# Substitutions in a minibinder for a Pseudanabaena DUF1795 protein

The target is a DUF1795 domain-containing protein from an unclassified Pseudanabaena.

Target sequence: MKADNLQTYSYKSGLFELNIPEGWTPTDNSKTGEAIVLWFDPTKNALITVDIFNAPEGFDNNKMIELLKNFLKNTFGTKPGFFMEDPITQSDGSVQIVWGYLETIDGATDRIQGNSFIETVGNKVSLLTTGVLDQQFDNLREPMTRVINSYKVNASVPLP

Starting minibinder: MTKLDILRSGFEEFVEAYADGDPDEARAKLASIDELREFLDEEDREFFDEFTAIAEELDIDDIEDNEENLENLQAELWRYLFRKAIEQAQ

The two are predicted to dock like this:
């Protein structure tokens, strides 16, 4: 699978970098004050998103977790079979939520498995999300793990 | 079901109908979300107008030539939902 071959994507300003599967084209939807880039798998089996914005005044760990839960509920909360696992705080202070829901494609039901990571880096908040179809999870788990592990935010670089 | 749920679902249904290559269904879905516009506040209406402007320029009969615009629509929806989540957390 082409997903085994990753290439480095560097955001234009240098704000963040990560390794992305070869052949996945970025969709840069950034606006003033917010960097947003999405990658859609050409084979329609997965996606990756990055969202970075300035941390509001008084933005603490509890608000960071609440933001992620709200985003997942807003985006997927009415999908059949939607679930979120409890947040997992990592040793570096980032928070992971595993989530999923049922997707119907051409009359067949498959499950989406999602992974979202939120962290505060300097004065910025970063949200990294990966989503994969369950049927492809065994093939995509290792490449998506490498994507996640390659992700770096340079907090000294201004948002657009 | 909230206004946010209804709006998100409407845009997602349009994107699905378009991706399935079903032009009559895609047009019907777009028309259905257009009926919601007058009930939106200014911020939601701005998003609605940006989204629908891109959607109306799509050649519904030729999805391969419009894949980039479809991806842009998905990205616009994602950005909107993220900003709403920020508001809810404050």
């Amino acid at each position: 699978m082409k997903a085994d071959n990753l290439q480095t994507y560097s955001y234009k300003s240098g704000l963040f970098e990560l390794n992305i599967p070869e052949g996945w084209t970025p969709t840069d939807n950034s606006k003033t004050g917010e960097a947003i880039v999405l990658w859609f798998d050409p084979t329609k089996n997965a996606l990756i998103t990055v969202d970075i914005f300035n941390a509001p005044e008084g933005f603490d760990n509890n608000k960071m977790i609440e933001l992620l839960k709200n985003f997942l509920k807003n985006t997927f909360g009415t999908k059949p079979g939607f679930f979120m696992e409890d947040p997992i705080t990592q040793s570096d202070g980032s928070v992971q939520i595993v989530w999923g829901y049922l997707e119907t494609i051409d009359g067949a039901t498959d499950r989406i498995q999602g992974n979202s990571f939120i962290e505060t880096v300097g004065n910025k908040v970063s949200l990294l999300t990966t989503g994969v179809l369950d049927q492809q999870f065994d093939n995509l788990r290792e490449p998506m793990t490498r994507v996640i592990n390659s992700y770096k935010v340079n907090a000294s670089v201004p948002l657009p | 079901m909230t206004k946010l749920d209804i709006l998100r679902s409407g845009f997602e249904e349009f994107v699905e109908a378009y991706a399935d290559g079903d032009p009559d269904e895609a047009r019907a879905k777009l028309a259905s979300i257009d009926e919601l516009r007058e009930f939106l506040d200014e911020e939601d209406r701005e998003f609605f107008d940006e989204f629908t402007a891109i959607a109306e320029e799509l050649d519904i009969d030729d999805i391969e030539d419009n894949e980039e615009n479809l991806e842009n629509l998905q990205a616009e929806l994602w950005r909107y939902l993220f900003r709403k989540a920020i508001e809810q957390a404050q």

Every structure here is computed, as is every judgment that a change strengthens, weakens or preserves binding; nothing is measured.

## The face around the target's Phe71 and Asn74

Trial 1 is L4F+F82L, and in its presence predicted binding appears enhanced. In the binder's first helix, Phe4 rests against target Asn74, as the leucine did. In its fourth helix, Leu82 keeps the phenylalanine's contacts with target Asp51, Phe53 and Phe71 but no longer reaches Leu67 or Leu127. Binder Arg8 also loses its hydrogen bonds to target Asn74 and Thr78. The contacts do not explain the gain, and neither substitution can take sole credit. This design becomes the current lead.

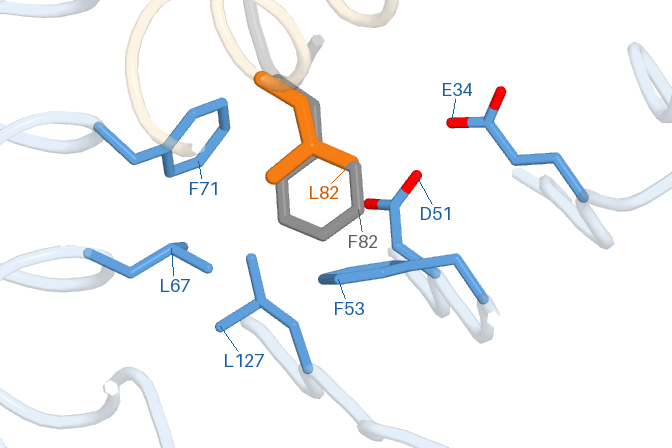
F82L is shown with target Asp51, Phe53, Leu67, Phe71 and Leu127, with the old side chain gray, the new one orange and target residues blue. Dashes in these pictures mark polar contacts in a single prediction; the description keeps to bonds found in a majority of the models.

Trial 2 is R8A+Q88R, which according to the structural model decreases binding. Binder Arg8 only grazes the target by now, and alanine has no lasting contact. Near the end of helix 4, Arg88 keeps the glutamine's hydrogen bond to target Asn74 but stops lying against Asn70, so the shorter, neutral amide may fit better between these asparagines. A salt bridge from binder Glu76 to target Lys31 also disappears, one of several shifts elsewhere. The current lead stays.

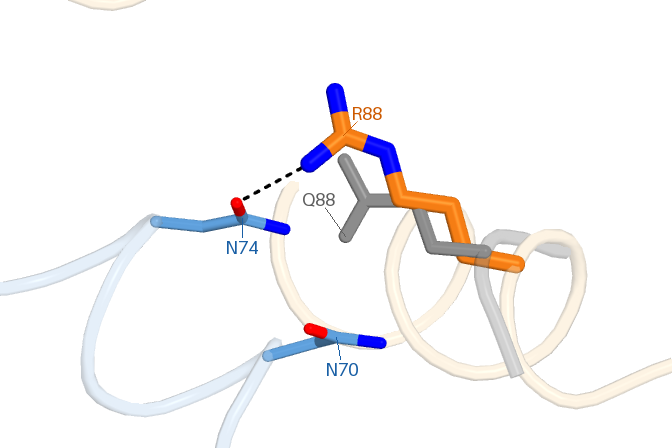
Q88R is shown with target Asn70 and Asn74.

Trial 3 is F4S+W78F, and my read of the prediction is a probable loss in affinity. Binder Ser4 no longer reaches target Asn74. In the middle of helix 4, Trp78 lies against target Thr49, Phe71, Thr75 and Thr129 and hydrogen-bonds to Asp51. Phenylalanine lacks the indole NH needed for that bond, and it touches only target Leu38, Thr49 and Thr75. Either smaller side chain could be responsible, and neither is kept.

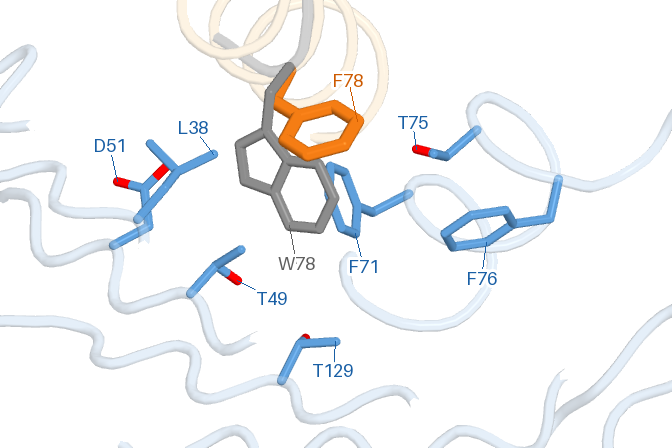
W78F is shown with target Leu38, Thr49, Asp51, Phe71, Thr75 and Thr129.

Trial 4 is L81N, and with it modelled binding appears stronger. Binder Leu81 sits against target Phe71, Asn74 and Thr75. Asparagine gives up Phe71 in this model, keeps the contact and backbone hydrogen bond with Asn74, and adds a hydrogen bond to Thr75. As the only substitution, it earns the credit, plausibly because a small amide suits this polar stretch of target helix. The current lead now carries Asn81.

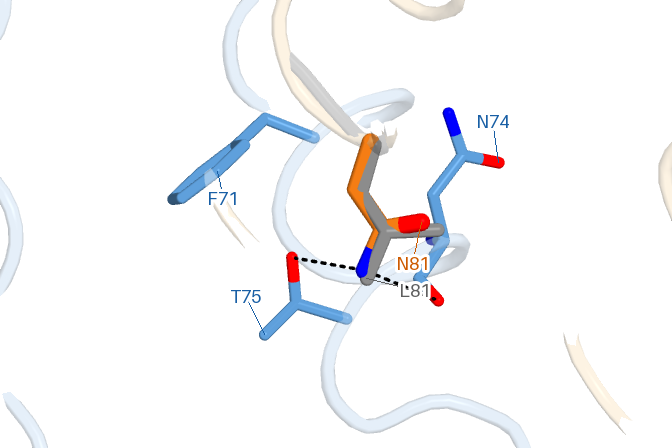
L81N is shown with target Phe71, Asn74 and Thr75.

Trial 5 is A75W+N81Q, which the model predicts will reduce binding. Binder Trp75 adds target Ile36 to the alanine's contacts with Asn29 and Leu38. Binder Gln81 trades the hydrogen bond to target Thr75 for one to the Asn74 backbone, and touches Phe71. Meanwhile binder Glu71 and Gln74 both leave target Phe40, which suggests that the added bulk disturbs how helix 4 sits. The current lead is unchanged.

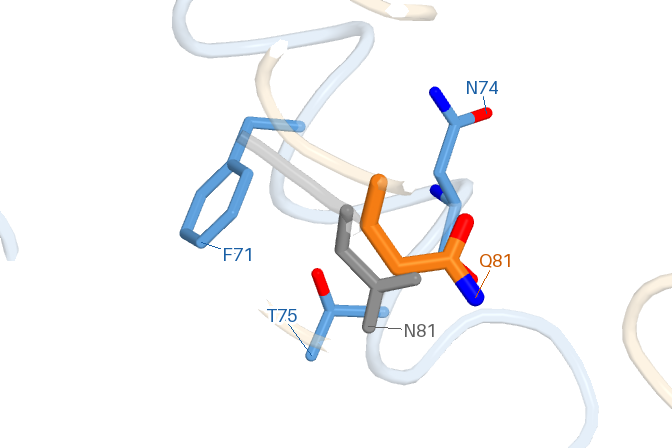
N81Q is shown with target Phe71, Asn74 and Thr75.

## The flanks and ends of helix 4

Trial 6 is S9D+E76F, which I read as a probable gain in computed affinity. Binder position 9, in helix 1, only brushes target Thr78 as either residue. Binder Phe76 gives up the glutamate's hydrogen bond to target Asn29 and salt bridge to Lys31, and merely skims Asn29. The hydrogen bond from binder Asn81 to target Thr75 also fades, so it may not be essential. These losses offer no explanation for the improvement, but both substitutions enter the current lead.

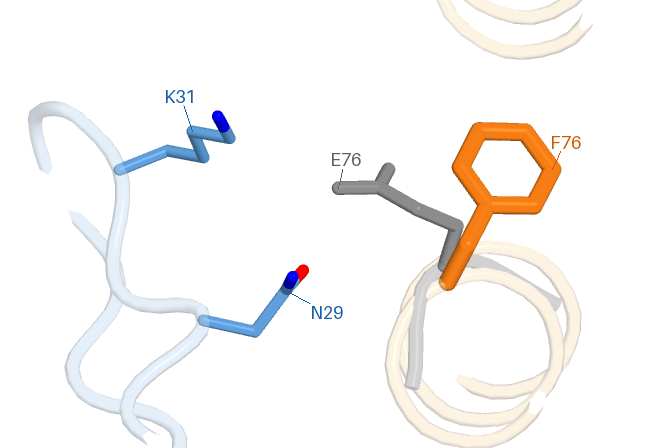
E76F is shown with target Asn29 and Lys31.

Trial 7 is Q74K+E87D+A89V, and in its presence predicted binding appears improved. Binder Lys74 lies against target Phe40 as the glutamine did, and position 87 stays clear of the target. Binder Val89 meets target Glu66 and Leu67, just as alanine did. Valine may cover that leucine more fully, and lysine can interact favorably with an aromatic ring, but the partners are unchanged and the cause is unresolved. All three substitutions join the current lead.

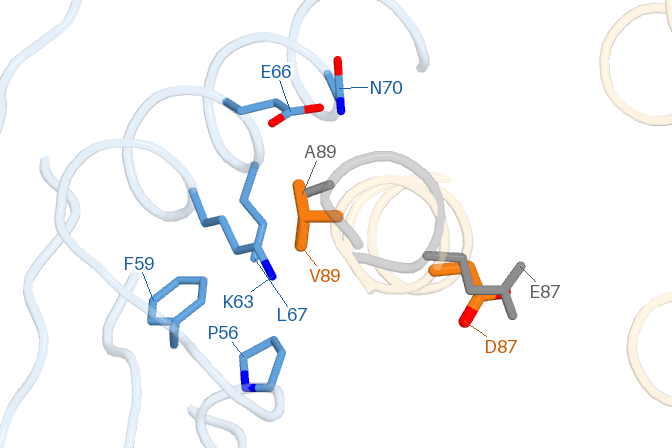
A89V and E87D are shown with nearby target residues, including Lys63, Glu66, Leu67 and Asn70.

Trial 8 is E71D+N72E, which according to the structural model leaves binding about the same. Binder Asp71 still reaches target Phe40 despite its shorter side chain. Binder position 72 goes from faint contact with target Thr27 and Asn29 to faint contact with Asn29 alone. This early part of helix 4 seems tolerant of modest polar changes, and the current lead stands.

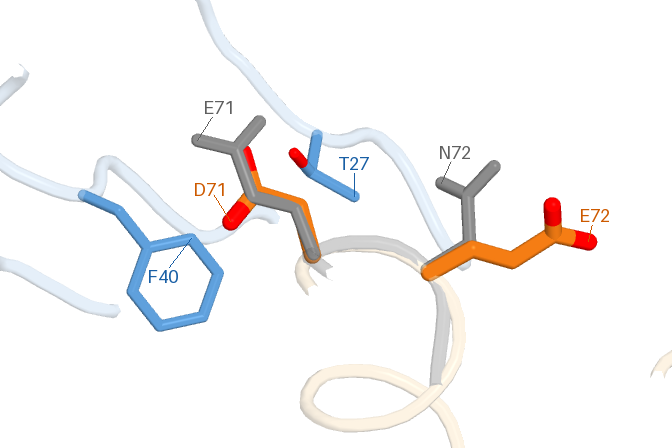
E71D and N72E are shown with target Thr27 and Phe40.

## The loop around the target's Lys31 and the binder's periphery

Trial 9 is R79K+K84Q, and the computed result points to a probable loss in affinity. Binder Arg79 hydrogen-bonds to target Asn29 and lies along Ile36 and Lys31, despite sharing the latter's positive charge. Lysine keeps Asn29 and Ile36 but leaves Lys31, while binder position 84 remains marginal beside target Asn74. The salt bridge from Glu50, in binder helix 3, to target Lys31 also breaks. A looser hold on this loop may be the cost, and the pair is dropped.

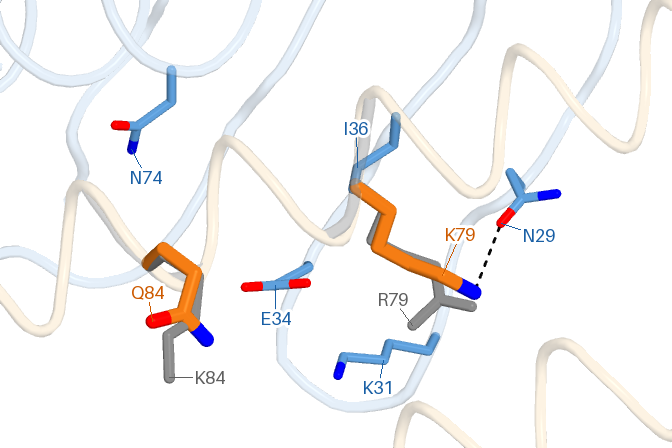
R79K and K84Q are shown with target Asn29, Lys31, Glu34, Ile36 and Asn74.

Trial 10 is D20E+E35G+E71D, and with it predicted binding appears essentially unaffected. Binder positions 20 and 35, in helices 1 and 2, lie away from the target before and after. Binder Asp71 again preserves the contact with target Phe40, supporting the idea that either acid serves there. A salt bridge from binder Glu12 to target Lys79 appears without evident benefit. The current lead is retained.

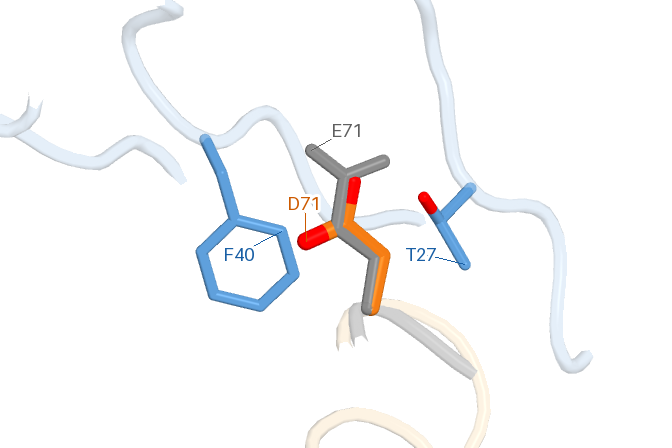
E71D is shown with target Thr27 and Phe40.

Trial 11 is E50D+R79W, which the structural model says sharply decreases binding. Binder Asp50 loses the salt bridge to target Lys31, presumably because it is too short. Binder Trp79 still covers target Lys31 and Ile36, but hydrogen-bonds to Glu34 instead of Asn29. Removing the repulsion between positive charges evidently does not make up for the other changes, and the design is set aside.

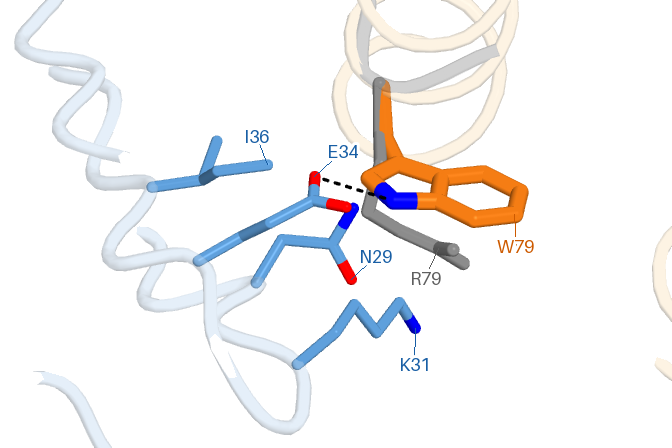
R79W is shown with target Asn29, Lys31, Glu34 and Ile36.

Trial 12 is E67T+N72Q+R79Q, and my read of the prediction is probably a large loss in affinity. Binder Thr67 loses a faint contact with target Lys44, and binder Gln72 stays marginal at Asn29. Binder Gln79 hydrogen-bonds to target Asn29, including its backbone, and touches Ile36, but no longer lies along Lys31. Glu50 is not substituted here, so the result hints that arginine's long, flat-tipped side chain matters in its own right, though the other substitutions may contribute. The current lead stays.

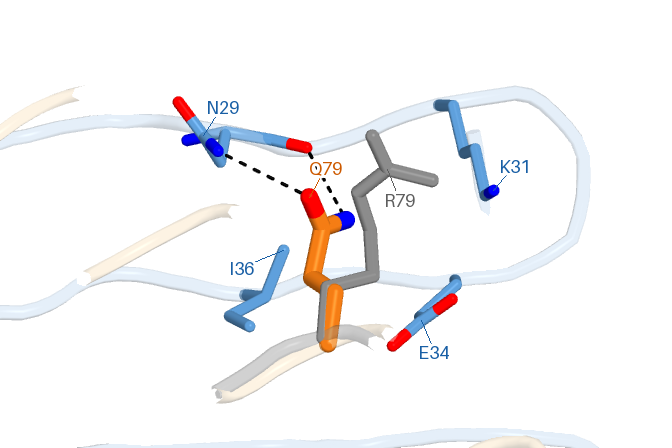
R79Q is shown with target Asn29, Lys31, Glu34 and Ile36.

Trial 13 is E50F+F76Y, and in its presence modelled binding appears greatly diminished. Binder Tyr76 skims target Asn29 much as phenylalanine does. Binder Phe50 loses the salt bridge to target Lys31 and finds no other partner, while binder Arg83 now sits near that lysine. With Arg79 still present, the likely problem is a cluster of positive charges without Glu50 to offset it. Neither substitution is carried forward.

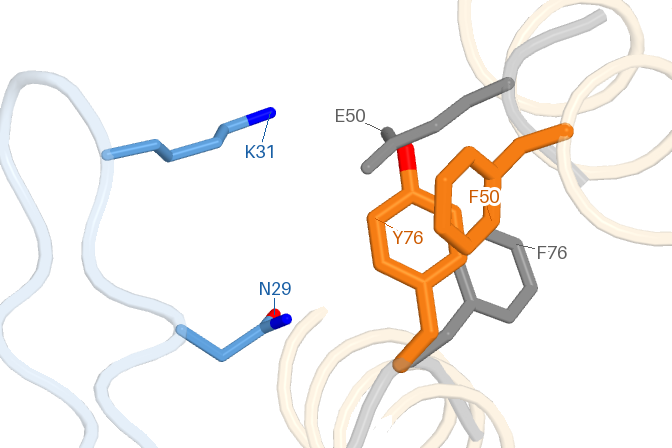
F76Y and E50F are shown with target Asn29 and Lys31.

Trial 14 is E12K+E50A+R79H, which is computed to decrease binding substantially. Binder Lys12 turns a glancing contact into a hydrogen bond with target Thr78, but binder Ala50 cannot pair with target Lys31. Binder His79 behaves like the tryptophan, touching target Lys31 and Ile36 and bonding to Glu34 rather than Asn29. The resemblance to trial 11 again implicates positions 50 and 79 without separating them. The current lead holds.

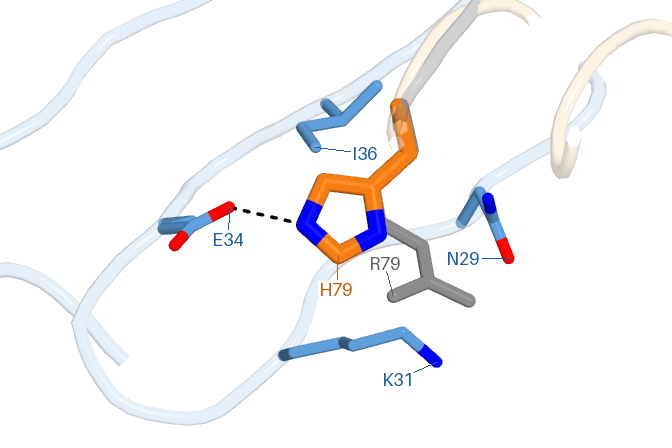
R79H is shown with target Asn29, Lys31, Glu34 and Ile36.

## The patch around the target's Asp51 and Phe53

Trial 15 is L82T, and I read the prediction as probably no real difference. Binder Thr82 keeps the leucine's contacts with target Asp51, Phe53 and Phe71, and its hydroxyl allows a hydrogen bond to Asp51. Binder Trp78 loses its own bond to that aspartate, so one donor may simply replace another. This partly polar site seems to accept either side chain, and the current lead keeps leucine.

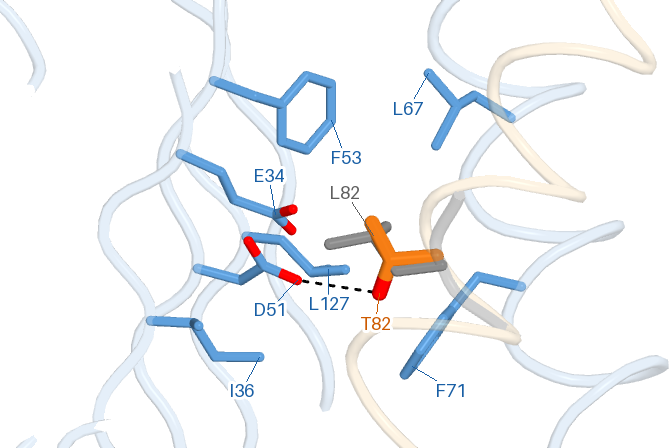
L82T is shown with target Asp51, Phe53, Phe71 and their neighbors.

Trial 16 is R8M+E71I+I86K, and with it predicted binding appears much weaker. Binder Met8 loses the arginine's faint contacts, while binder Ile71 keeps target Phe40 and adds Thr27. Binder Lys86 still touches target Phe53, but brings a charge to a hydrophobic spot, which may be costly. Elsewhere, binder Phe4, Lys74 and Trp78 lose touch with target Asn74, Phe40 and Leu38, respectively. No single substitution can be blamed, and none is kept.

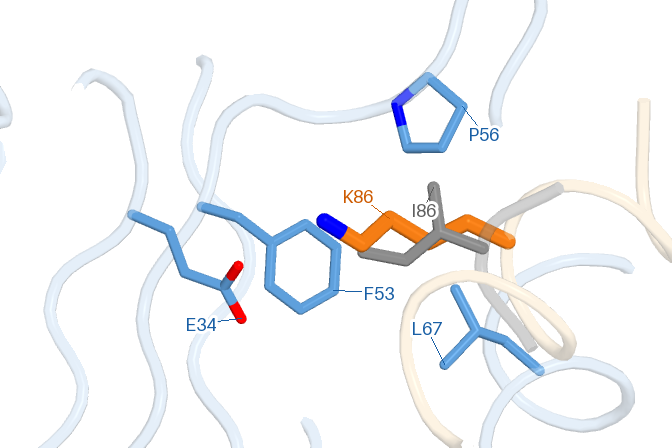
I86K is shown with target Glu34, Phe53, Pro56 and Leu67.

Trial 17 is W78N+I86L, which according to the structural model leaves binding roughly unchanged. Of the tryptophan's broad footprint, binder Asn78 retains only target Phe71, and the hydrogen bond to Asp51 is gone. Binder Leu86 extends from target Phe53 to Pro56 and Leu67, and binder Val89 gains target Lys63. Better packing at the helix end may offset the loss, or Trp78 may matter less than its contacts suggest. The current lead stays.

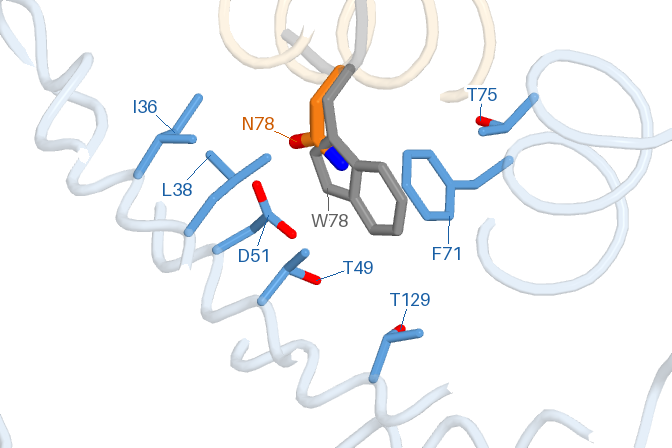
W78N is shown with target Leu38, Thr49, Asp51, Phe71, Thr75 and Thr129.

## The complex as a whole

The best design is the one from trial 7, carrying L4F+S9D+Q74K+E76F+L81N+F82L+E87D+A89V. It is predicted to bind far better than the starting design, and its interface is modelled with confidence.

Final sequence: MTKFDILRDGFEEFVEAYADGDPDEARAKLASIDELREFLDEEDREFFDEFTAIAEELDIDDIEDNEENLENLKAFLWRYNLRKAIDQVQ

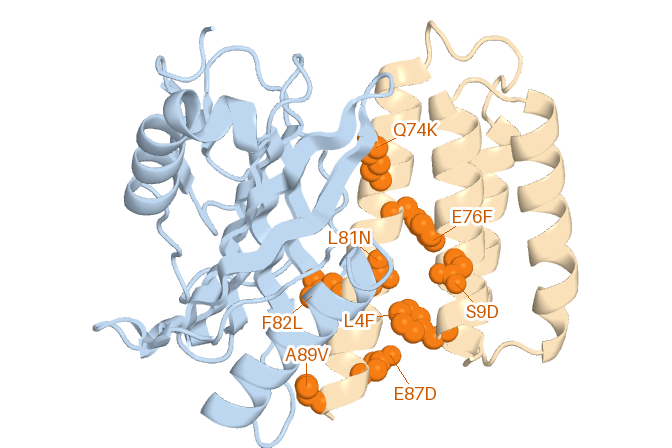
The final complex is shown with the target pale blue, the binder pale orange and the side chains that differ from the start as orange spheres.

The predictions favor a binder whose fourth helix carries the interface, running from target Phe40 past Phe71 and Phe53 to Leu67. Binder Trp78 makes the broadest contact, although asparagine is tolerated there alongside Leu86. Position 82 accepts leucine or threonine, and the favored designs have small or aliphatic side chains at binder positions 75, 85, 86 and 89. Facing the target's polar Asn70, Asn74 and Thr75, the models favor amides: binder Asn81, the only gain traced to a single substitution, and Gln88. Binder Phe4 and Lys74 cover target Asn74 and Phe40, and either acid serves at binder position 71.

At the target's Lys31 loop, the predictions favor keeping binder Glu50 and Arg79, with Arg83 paired to target Glu34. Every design that replaces Glu50 or Arg79 is predicted to bind worse, usually by a wide margin, though always in company with other substitutions. The results argue more tentatively against added bulk at binder positions 75 and 81, a charge at 86 or 88, and shrinking positions 4 and 78 together.